Antibody Fv designs against NEDD8

The binder covers the β-sheet face of the ubiquitin-like protein NEDD8, taking in a hydrophobic patch, the loops beside it and the C-terminal tail, which is rich in glycine and arginine. All structures and binding effects described here come from computation, not from measurement.

Target sequence: MLIKVKTLTGKEIEIDIEPMDKVERIKERVEEKEGIPPAQQRLIFSGKQMNDDKTASDYKVNGGSVLHLVLALRGGNR

Starting Fv: VH: QVQLQETGGGLVQPGGSMKISCVTSGFNKESFVLSWVRQSPGKGLEWVAEIEDIFGAQTTYYAPSVKGRFTVSRDDSQNMVYLQMNNLRAEDTGIYYCAQVDYVEGYMRYWGQGTTVTVSS VL: DIVLTQTPLTLPVSPGQRATISCRASQSLDYSGYKFLNWYQQKPGQPPKLLVHAAGKLASGVPARFSGSGSGTDFTLTIHPVEPEDFATYYCQQSVEFPFTFGGGTKLEIK

Co-folded model of the target and the binder:
């Protein structure tokens, strides 16, 4: 299914994913197009930051969904 | 343009509680990032807590010195951020600032004028 | 936590001279092509004011006599020439990881 990722600059990119793809895999697709390593990506959908170990279907991502890409700070969480 | 104003400071006894507020305006609606920073003669500037609300995803962070005692929250409808401070200690005494934080680089571009919290018997 | 050590604690200078303030970090502040070291000026009775971010980028409205430099663990703020309005306390701050931490400050004084 095709989804959109909206970058920090407002650029939209399209990626093709499966409902059972993990968020980690989605970040890898974003890296292929934008050159941003997955460790530096925060993906947000419907007001939730997406966890790498969950799937697209866990967040109810569908064809035509728009995910937000935000740059992560290095190692700042506890 | 970003504007910030702290309110609610005053005198409180050790072990007591206090809630201080930050009135906010001019923030980017989709990337709201705000920190509380305190200042005292003995400790200088100390980052206390942060609240992020980025594309509706809200996250909070706390300094080790206040974690478990302080809670930061946001009321989107009132353009308010709150710092609830419980089990206050003398070392929590200081001037408390709220500051707008750049979500990428983490610098604090806009600051309020500060509100004084005094924890004393 | 990352400790920031500023030197000197007090820096007496005359107007027109060069002032150089050092900030040393206990860990590298370089990450993902960024330098997470910021500088603030504070005058009595006022909040801190941002001067420099990303080690060397001047904030909007900051005069060109201020400059920042450095990488890794060693950073400097330079003021040249020092003007009368520059007598204040200067703080470095790291934003590479939580908790964000500040240096102890350097007070720039009239010599």

Binder residues are marked HC for the heavy chain or LC for the light chain, and unmarked residues belong to NEDD8. Numbering is sequential along each chain, not an antibody scheme. Each design is built on, and compared with, the best one so far, called the template.

The starting Fv is the first template. In CDR-H2, HC I54 and HC A57 lie against I44, HC F55 meets H68, and HC E52 forms a salt bridge with R42. HC Y103 in CDR-H3 covers L8 and V70. CDR-L1 and CDR-L3 follow L71, L73 and R74 into the tail, while LC S32 hydrogen-bonds to Q40.

Taken together, HC I54→D and LC Y31→A are predicted to disfavor binding strongly. The original side chains rest on I44 and R74, respectively, and the new design cannot be placed reliably on the target. A carboxylate facing a hydrophobic patch and the loss of an aromatic ring beside the tail are both plausible costs.

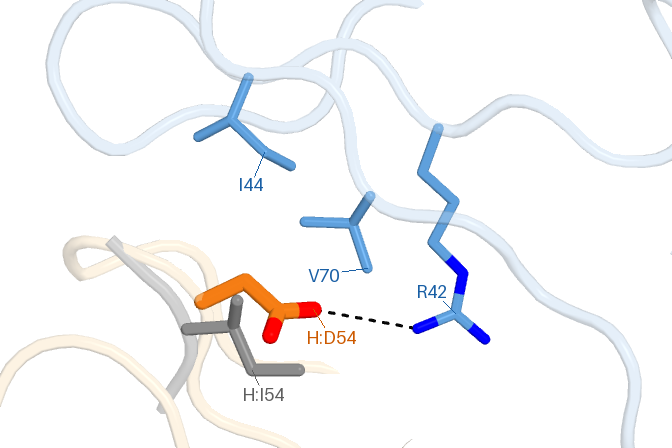
HC I54→D is shown near R42, I44 and V70, with the old side chain gray, the new one orange and target residues blue. Here and below, any dashes link polar atoms that lie close in one sampled model; the text goes by what most predictions agree on, which may be fewer bonds.

With HC F55→Y, LC V96→D, LC P99→W and LC F100→I, computed affinity declines relative to the template. There, HC F55 contacts H68, LC V96 contacts R74 and LC F100 contacts L73, while LC P99 has no stable partner. No dependable complex emerges, so the contacts cannot explain the decline, though three replacements in CDR-L3 could reshape that loop.

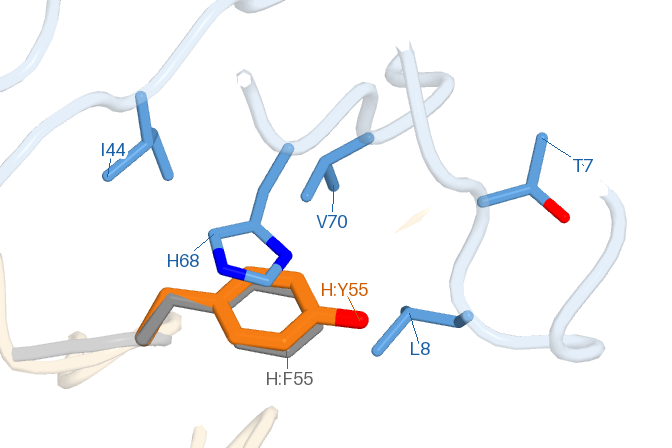
HC F55→Y is shown with L8, I44, H68 and V70.

With HC A57→L, HC V104→K, LC Y34→W and LC F98→Q in place, the target is expected to be engaged less well than by the template. HC L57 keeps I44 and adds Q49, but HC I54 loses I44. LC W34 leaves L71, LC Q98 gives up L73, and HC K104 only grazes T9 and L73. Poorer hydrophobic coverage probably outweighs the added reach.

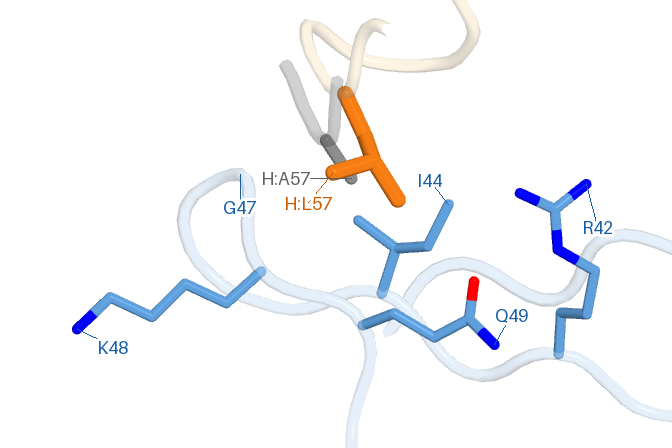
HC A57→L is shown with I44, G47, K48 and Q49.

The design carrying HC I54→L and HC A57→V outperforms the template in predicted binding. HC L54 sits on V70 instead of I44, while HC V57 keeps I44 and extends to G47 and K48. Elsewhere, LC Y31 gains a hydrogen bond to the A72 backbone and LC S32 meets L71, although HC Y103 leaves L8. The pair seems to spread nonpolar contact across more of the sheet. This design becomes the template.

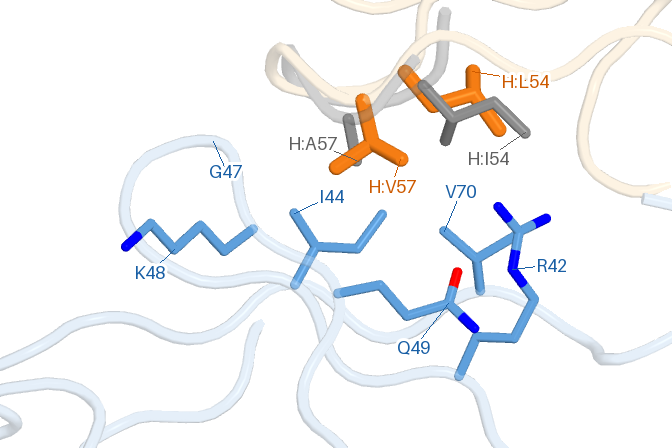
HC A57→V and HC I54→L are shown with I44, G47, K48 and V70.

A design with HC V104→L, LC F36→L and LC F98→Y is predicted to bind less avidly than the template. HC L104 settles against L71, LC Y98 retains L73, and L8 gains heavy-chain contacts. Against that, LC S32 leaves L71, and LC L36 lacks the phenylalanine's faint contact there. These mixed changes do not readily explain the result.

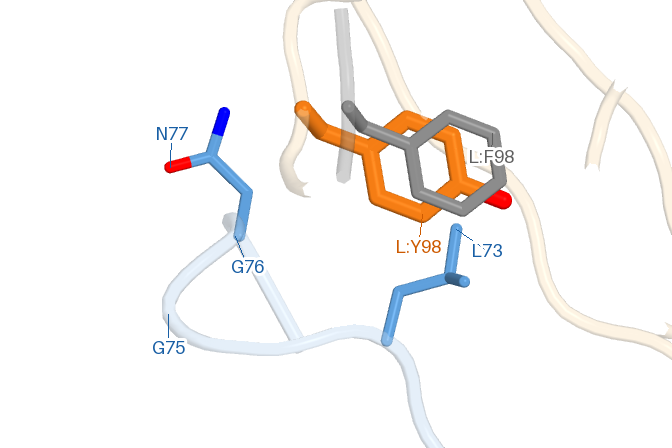
LC F98→Y is shown with L73, G75, G76 and N77.

As a group, HC E52→L, HC V57→L, LC F36→Y and LC V96→R appear to weaken modelled binding greatly. HC L52 cannot form the R42 salt bridge, and LC R96 lacks the valine's backbone hydrogen bond with R74. The Fv shifts, losing light-chain hydrogen bonds to Q40 and A72, while HC L57 trades K48 for Q49 and LC Y36 skims L73. Removing an acid and adding a base probably suits this arginine-rich surface poorly.

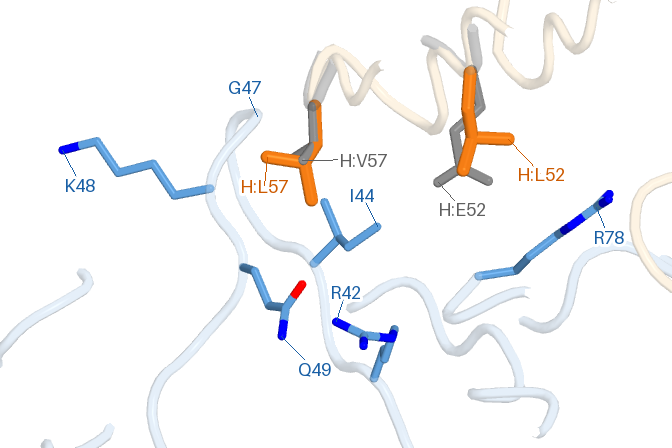
HC V57→L and HC E52→L are shown with R42, I44, G47 and Q49.

In silico, affinity falls below the template's with HC V57→M, LC Y31→H, LC S32→Y and LC E97→Y. In an altered pose, LC H31 keeps none of the tyrosine's contacts with Q40, A72, L73 and R74. LC Y32 lies against Q40 and L73 without the serine's hydrogen bond, and LC Y97 forfeits a salt bridge to R74. HC M57 holds I44 but exchanges G47 and K48 for Q49. A looser light-chain grip is a likely contributor.

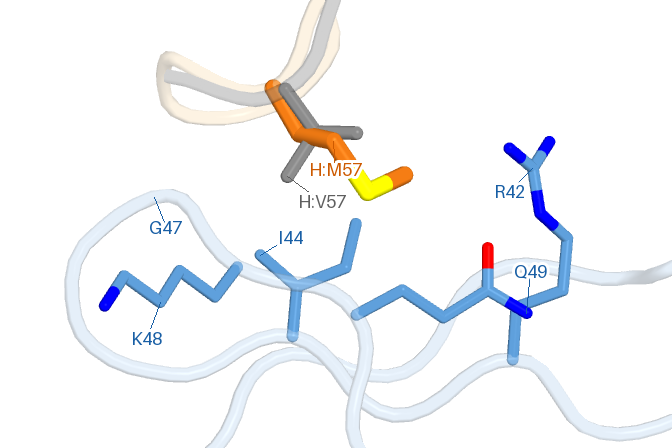
HC V57→M is shown with I44, G47, K48 and Q49.

Once HC F55→T, HC G56→Y and LC F98→T are in place, predicted engagement is far worse than the template's. In the template, HC F55 spans I44, H68 and V70, HC G56 lies close to G47, and LC F98 covers L73. The new arrangement is uncertain, but threonines would offer much less nonpolar surface, and a tyrosine in place of glycine may strain CDR-H2.

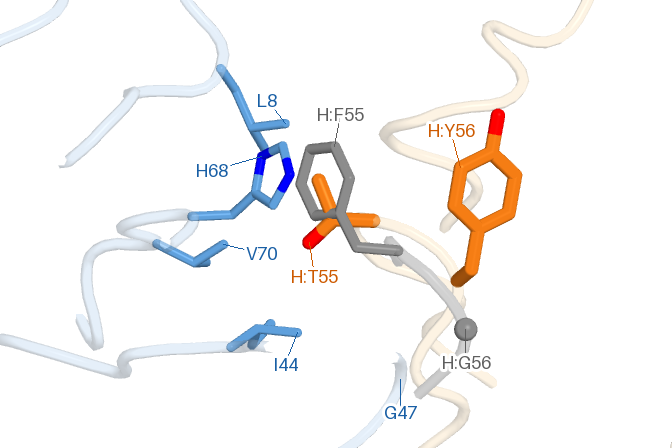
HC F55→T and HC G56→Y are shown with I44, G47, H68 and V70.

Modelled binding with HC F55→T, HC V57→W, LC Y31→E and LC F98→Y falls far short of the template's. No trustworthy pose shows what takes over from the old contacts. The design removes aromatic rings from both the I44 patch and the L73–R74 stretch, and tryptophan may be too bulky for the valine's place beside G47 and K48.

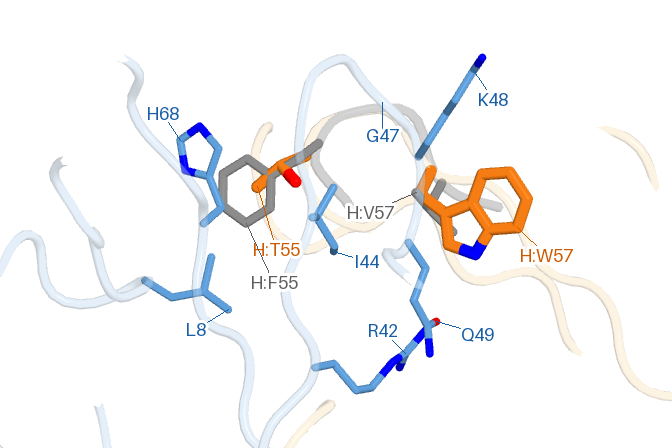
HC V57→W and HC F55→T are shown with I44, G47, K48 and H68.

The combination of HC L54→V, HC F55→Y, HC T59→G and LC V96→F is expected to bind much less avidly than the template. HC Y55 still covers the patch and adds L8, but the shorter HC V54 hardly reaches I44 or V70. The Fv moves, and R42 loses both its salt bridge to HC E52 and its slight contact with HC position 59. LC F96 lies on R78, without the old backbone bond to R74. These losses may matter more than the tyrosine's added hydroxyl.

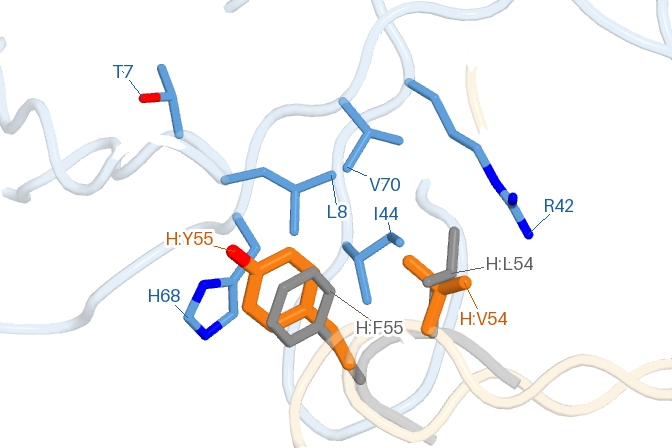
HC F55→Y and HC L54→V are shown with L8, I44, H68 and V70.

Together, HC E52→T, HC F55→Y, LC Y31→L and LC S32→G are computed to disfavor binding heavily. The complex is too uncertain to read new contacts from. The replacements do, however, remove the acid that pairs with R42, the hydroxyl that bonds to Q40 and the ring lying along L73 and R74, and any of these losses could contribute.

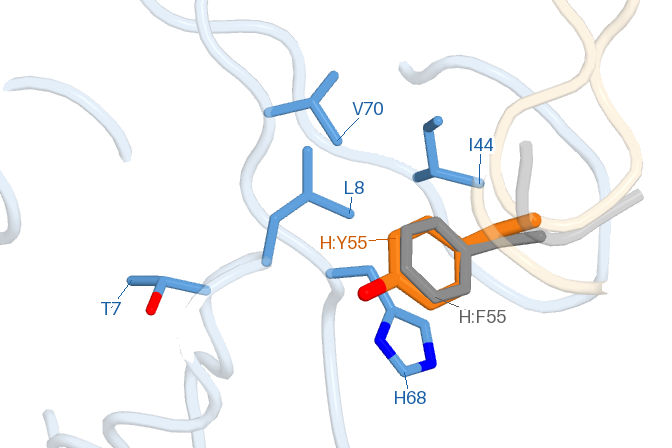
HC F55→Y is shown with T7, L8, I44, H68 and V70.

With HC V104→L, LC V96→D and LC F100→Y, computed affinity improves over the template. The pose changes, and the tail is held differently. LC D96 forms a salt bridge with R78 and a backbone hydrogen bond with G76, in place of the valine's contacts with R74. LC Y100 leaves L73 to hydrogen-bond to R74, while HC L104 covers L71 and L73, where valine made only marginal contact with L8 and L71. HC Y61 gains a bond to N77, and HC S31 and HC F55 reach L8, although LC Y31 loses A72 and LC S32 loses L71.

This design becomes the template. Both HC V104→L and LC V96→D also occur in earlier, poorer designs, so their value may depend on the replacements around them.

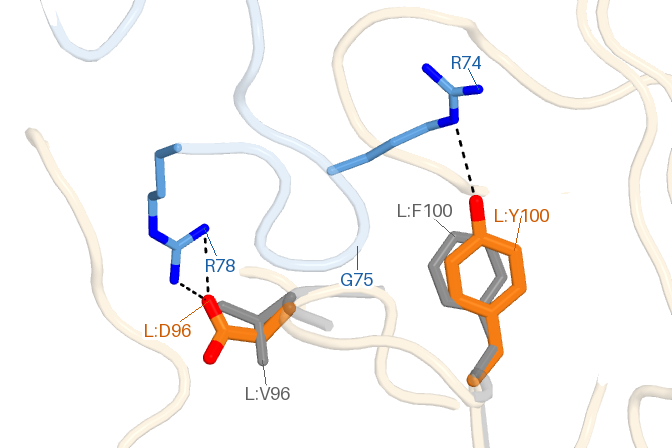
LC V96→D and LC F100→Y are shown with R74, G75 and R78, with the old binder superimposed on the new pose.

With HC L54→I, HC F55→Q, HC Y103→N and LC F98→Y in place, the target is predicted to be engaged less well than by the template. HC I54 keeps V70, and LC Y98 adds a hydrogen bond to R74. However, HC Q55 loses V70, HC Y61 leaves N77, and HC N103 keeps its backbone bond to R74 but no longer covers L8, V70 or L71. The polar amides appear to be poor partners for this nonpolar surface.

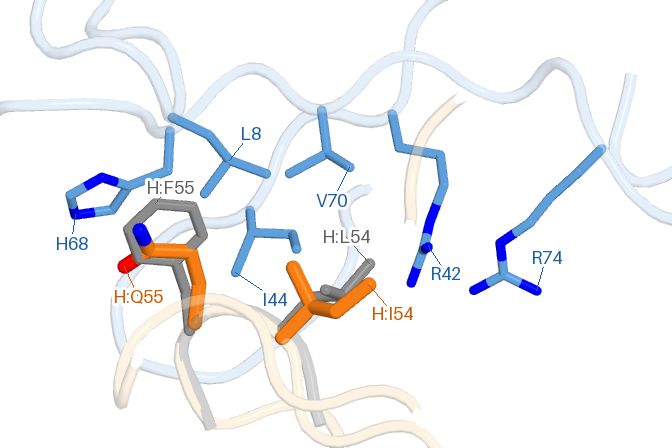
HC F55→Q and HC L54→I are shown with L8, I44, H68 and V70.

The design carrying HC S31→N, HC V57→P, LC F36→Y and LC E97→T greatly underperforms the template in modelled binding. In the template, HC S31 meets L8, HC V57 meets I44, G47 and K48, LC F36 meets L73, and LC E97 brushes the tail glycines. Without a credible pose the cause remains open, though proline could distort the CDR-H2 backbone.

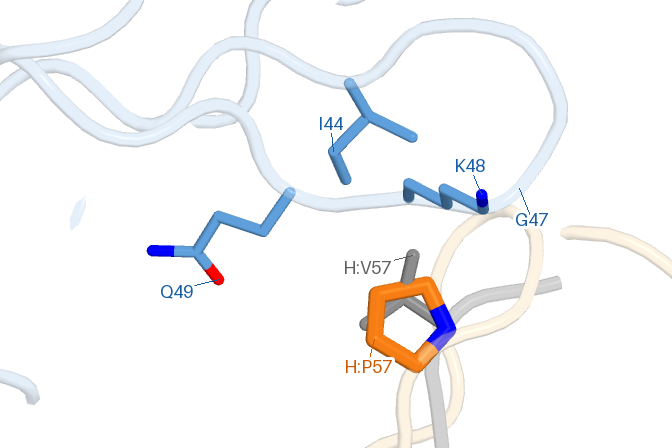
HC V57→P is shown with I44, G47, K48 and Q49.

A design with HC S31→Y, HC Y103→V, HC E105→L and LC E97→Q is expected to bind more avidly than the template. HC Y31, in CDR-H1, presents a larger side chain to L8. HC V103 keeps L8 and the backbone bond to R74 but releases V70 and L71. HC L105 and LC Q97, like their predecessors, only skim the tail. HC L54 gains I44 as HC V57 leaves it, and LC Y31 loses Q40. A better fit around L8 is possible, but the contacts give no clear explanation. All four replacements are kept.

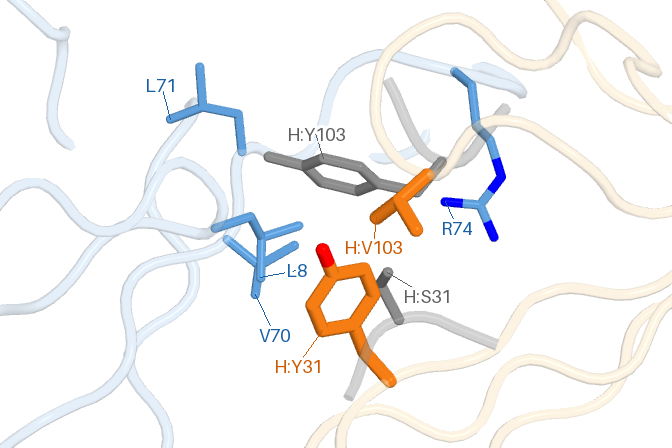
HC Y103→V and HC S31→Y are shown with L8, V70, L71 and R74.

This last design is the best overall, with a confidently modelled interface and predicted binding far better than that of the starting Fv. It carries HC S31→Y, HC I54→L, HC A57→V, HC Y103→V, HC V104→L, HC E105→L, LC V96→D, LC E97→Q and LC F100→Y.

Final Fv: VH: QVQLQETGGGLVQPGGSMKISCVTSGFNKEYFVLSWVRQSPGKGLEWVAEIEDLFGVQTTYYAPSVKGRFTVSRDDSQNMVYLQMNNLRAEDTGIYYCAQVDVLLGYMRYWGQGTTVTVSS VL: DIVLTQTPLTLPVSPGQRATISCRASQSLDYSGYKFLNWYQQKPGQPPKLLVHAAGKLASGVPARFSGSGSGTDFTLTIHPVEPEDFATYYCQQSDQFPYTFGGGTKLEIK

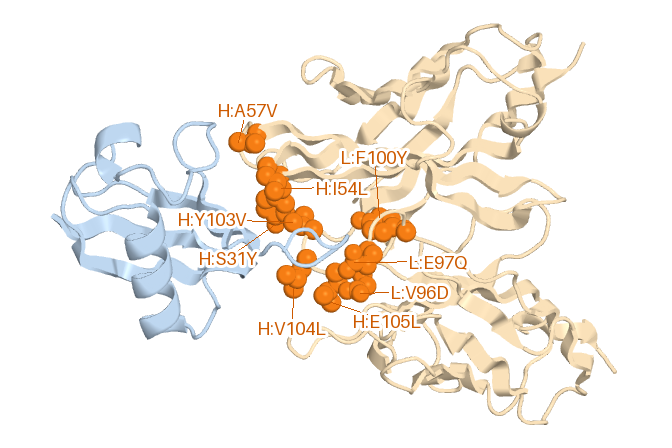
The whole final complex is shown with NEDD8 pale blue, the binder pale orange and side chains that differ from the start as orange spheres.

No replacement is tested alone, so the preferences that follow are inferred from combinations. Over L8, I44, H68 and V70, the predictions favor a hydrophobic cover of HC Y31, HC L54, HC F55 and HC V103, with the compact HC V57 beside G47 and K48. They favor a second such cover over L71 and L73, supplied by HC L104 with the rings of LC Y31, LC Y34 and LC F36. Next to it, the small hydroxyl side chain of LC S32 bonds to Q40.

For the target's arginines, the predictions favor acids and hydrogen-bonding groups: HC E52 for R42 and R74, HC E50 and LC Y100 for R74, and LC D96 for R78. The tail is also held through backbone hydrogen bonds from CDR-H3 and from LC S95, LC D96 and LC F98, with framework residue HC Y61 at N77, so those loop shapes are probably worth preserving.

Every design that replaces HC E52, HC F55, LC Y31, LC S32, LC F36 or LC F98 has poorer predicted binding, even where phenylalanine only becomes tyrosine. The predictions also argue against charged or small polar side chains over the hydrophobic patch, proline or anything larger than valine at HC position 57, and a basic or bulky residue at LC position 96.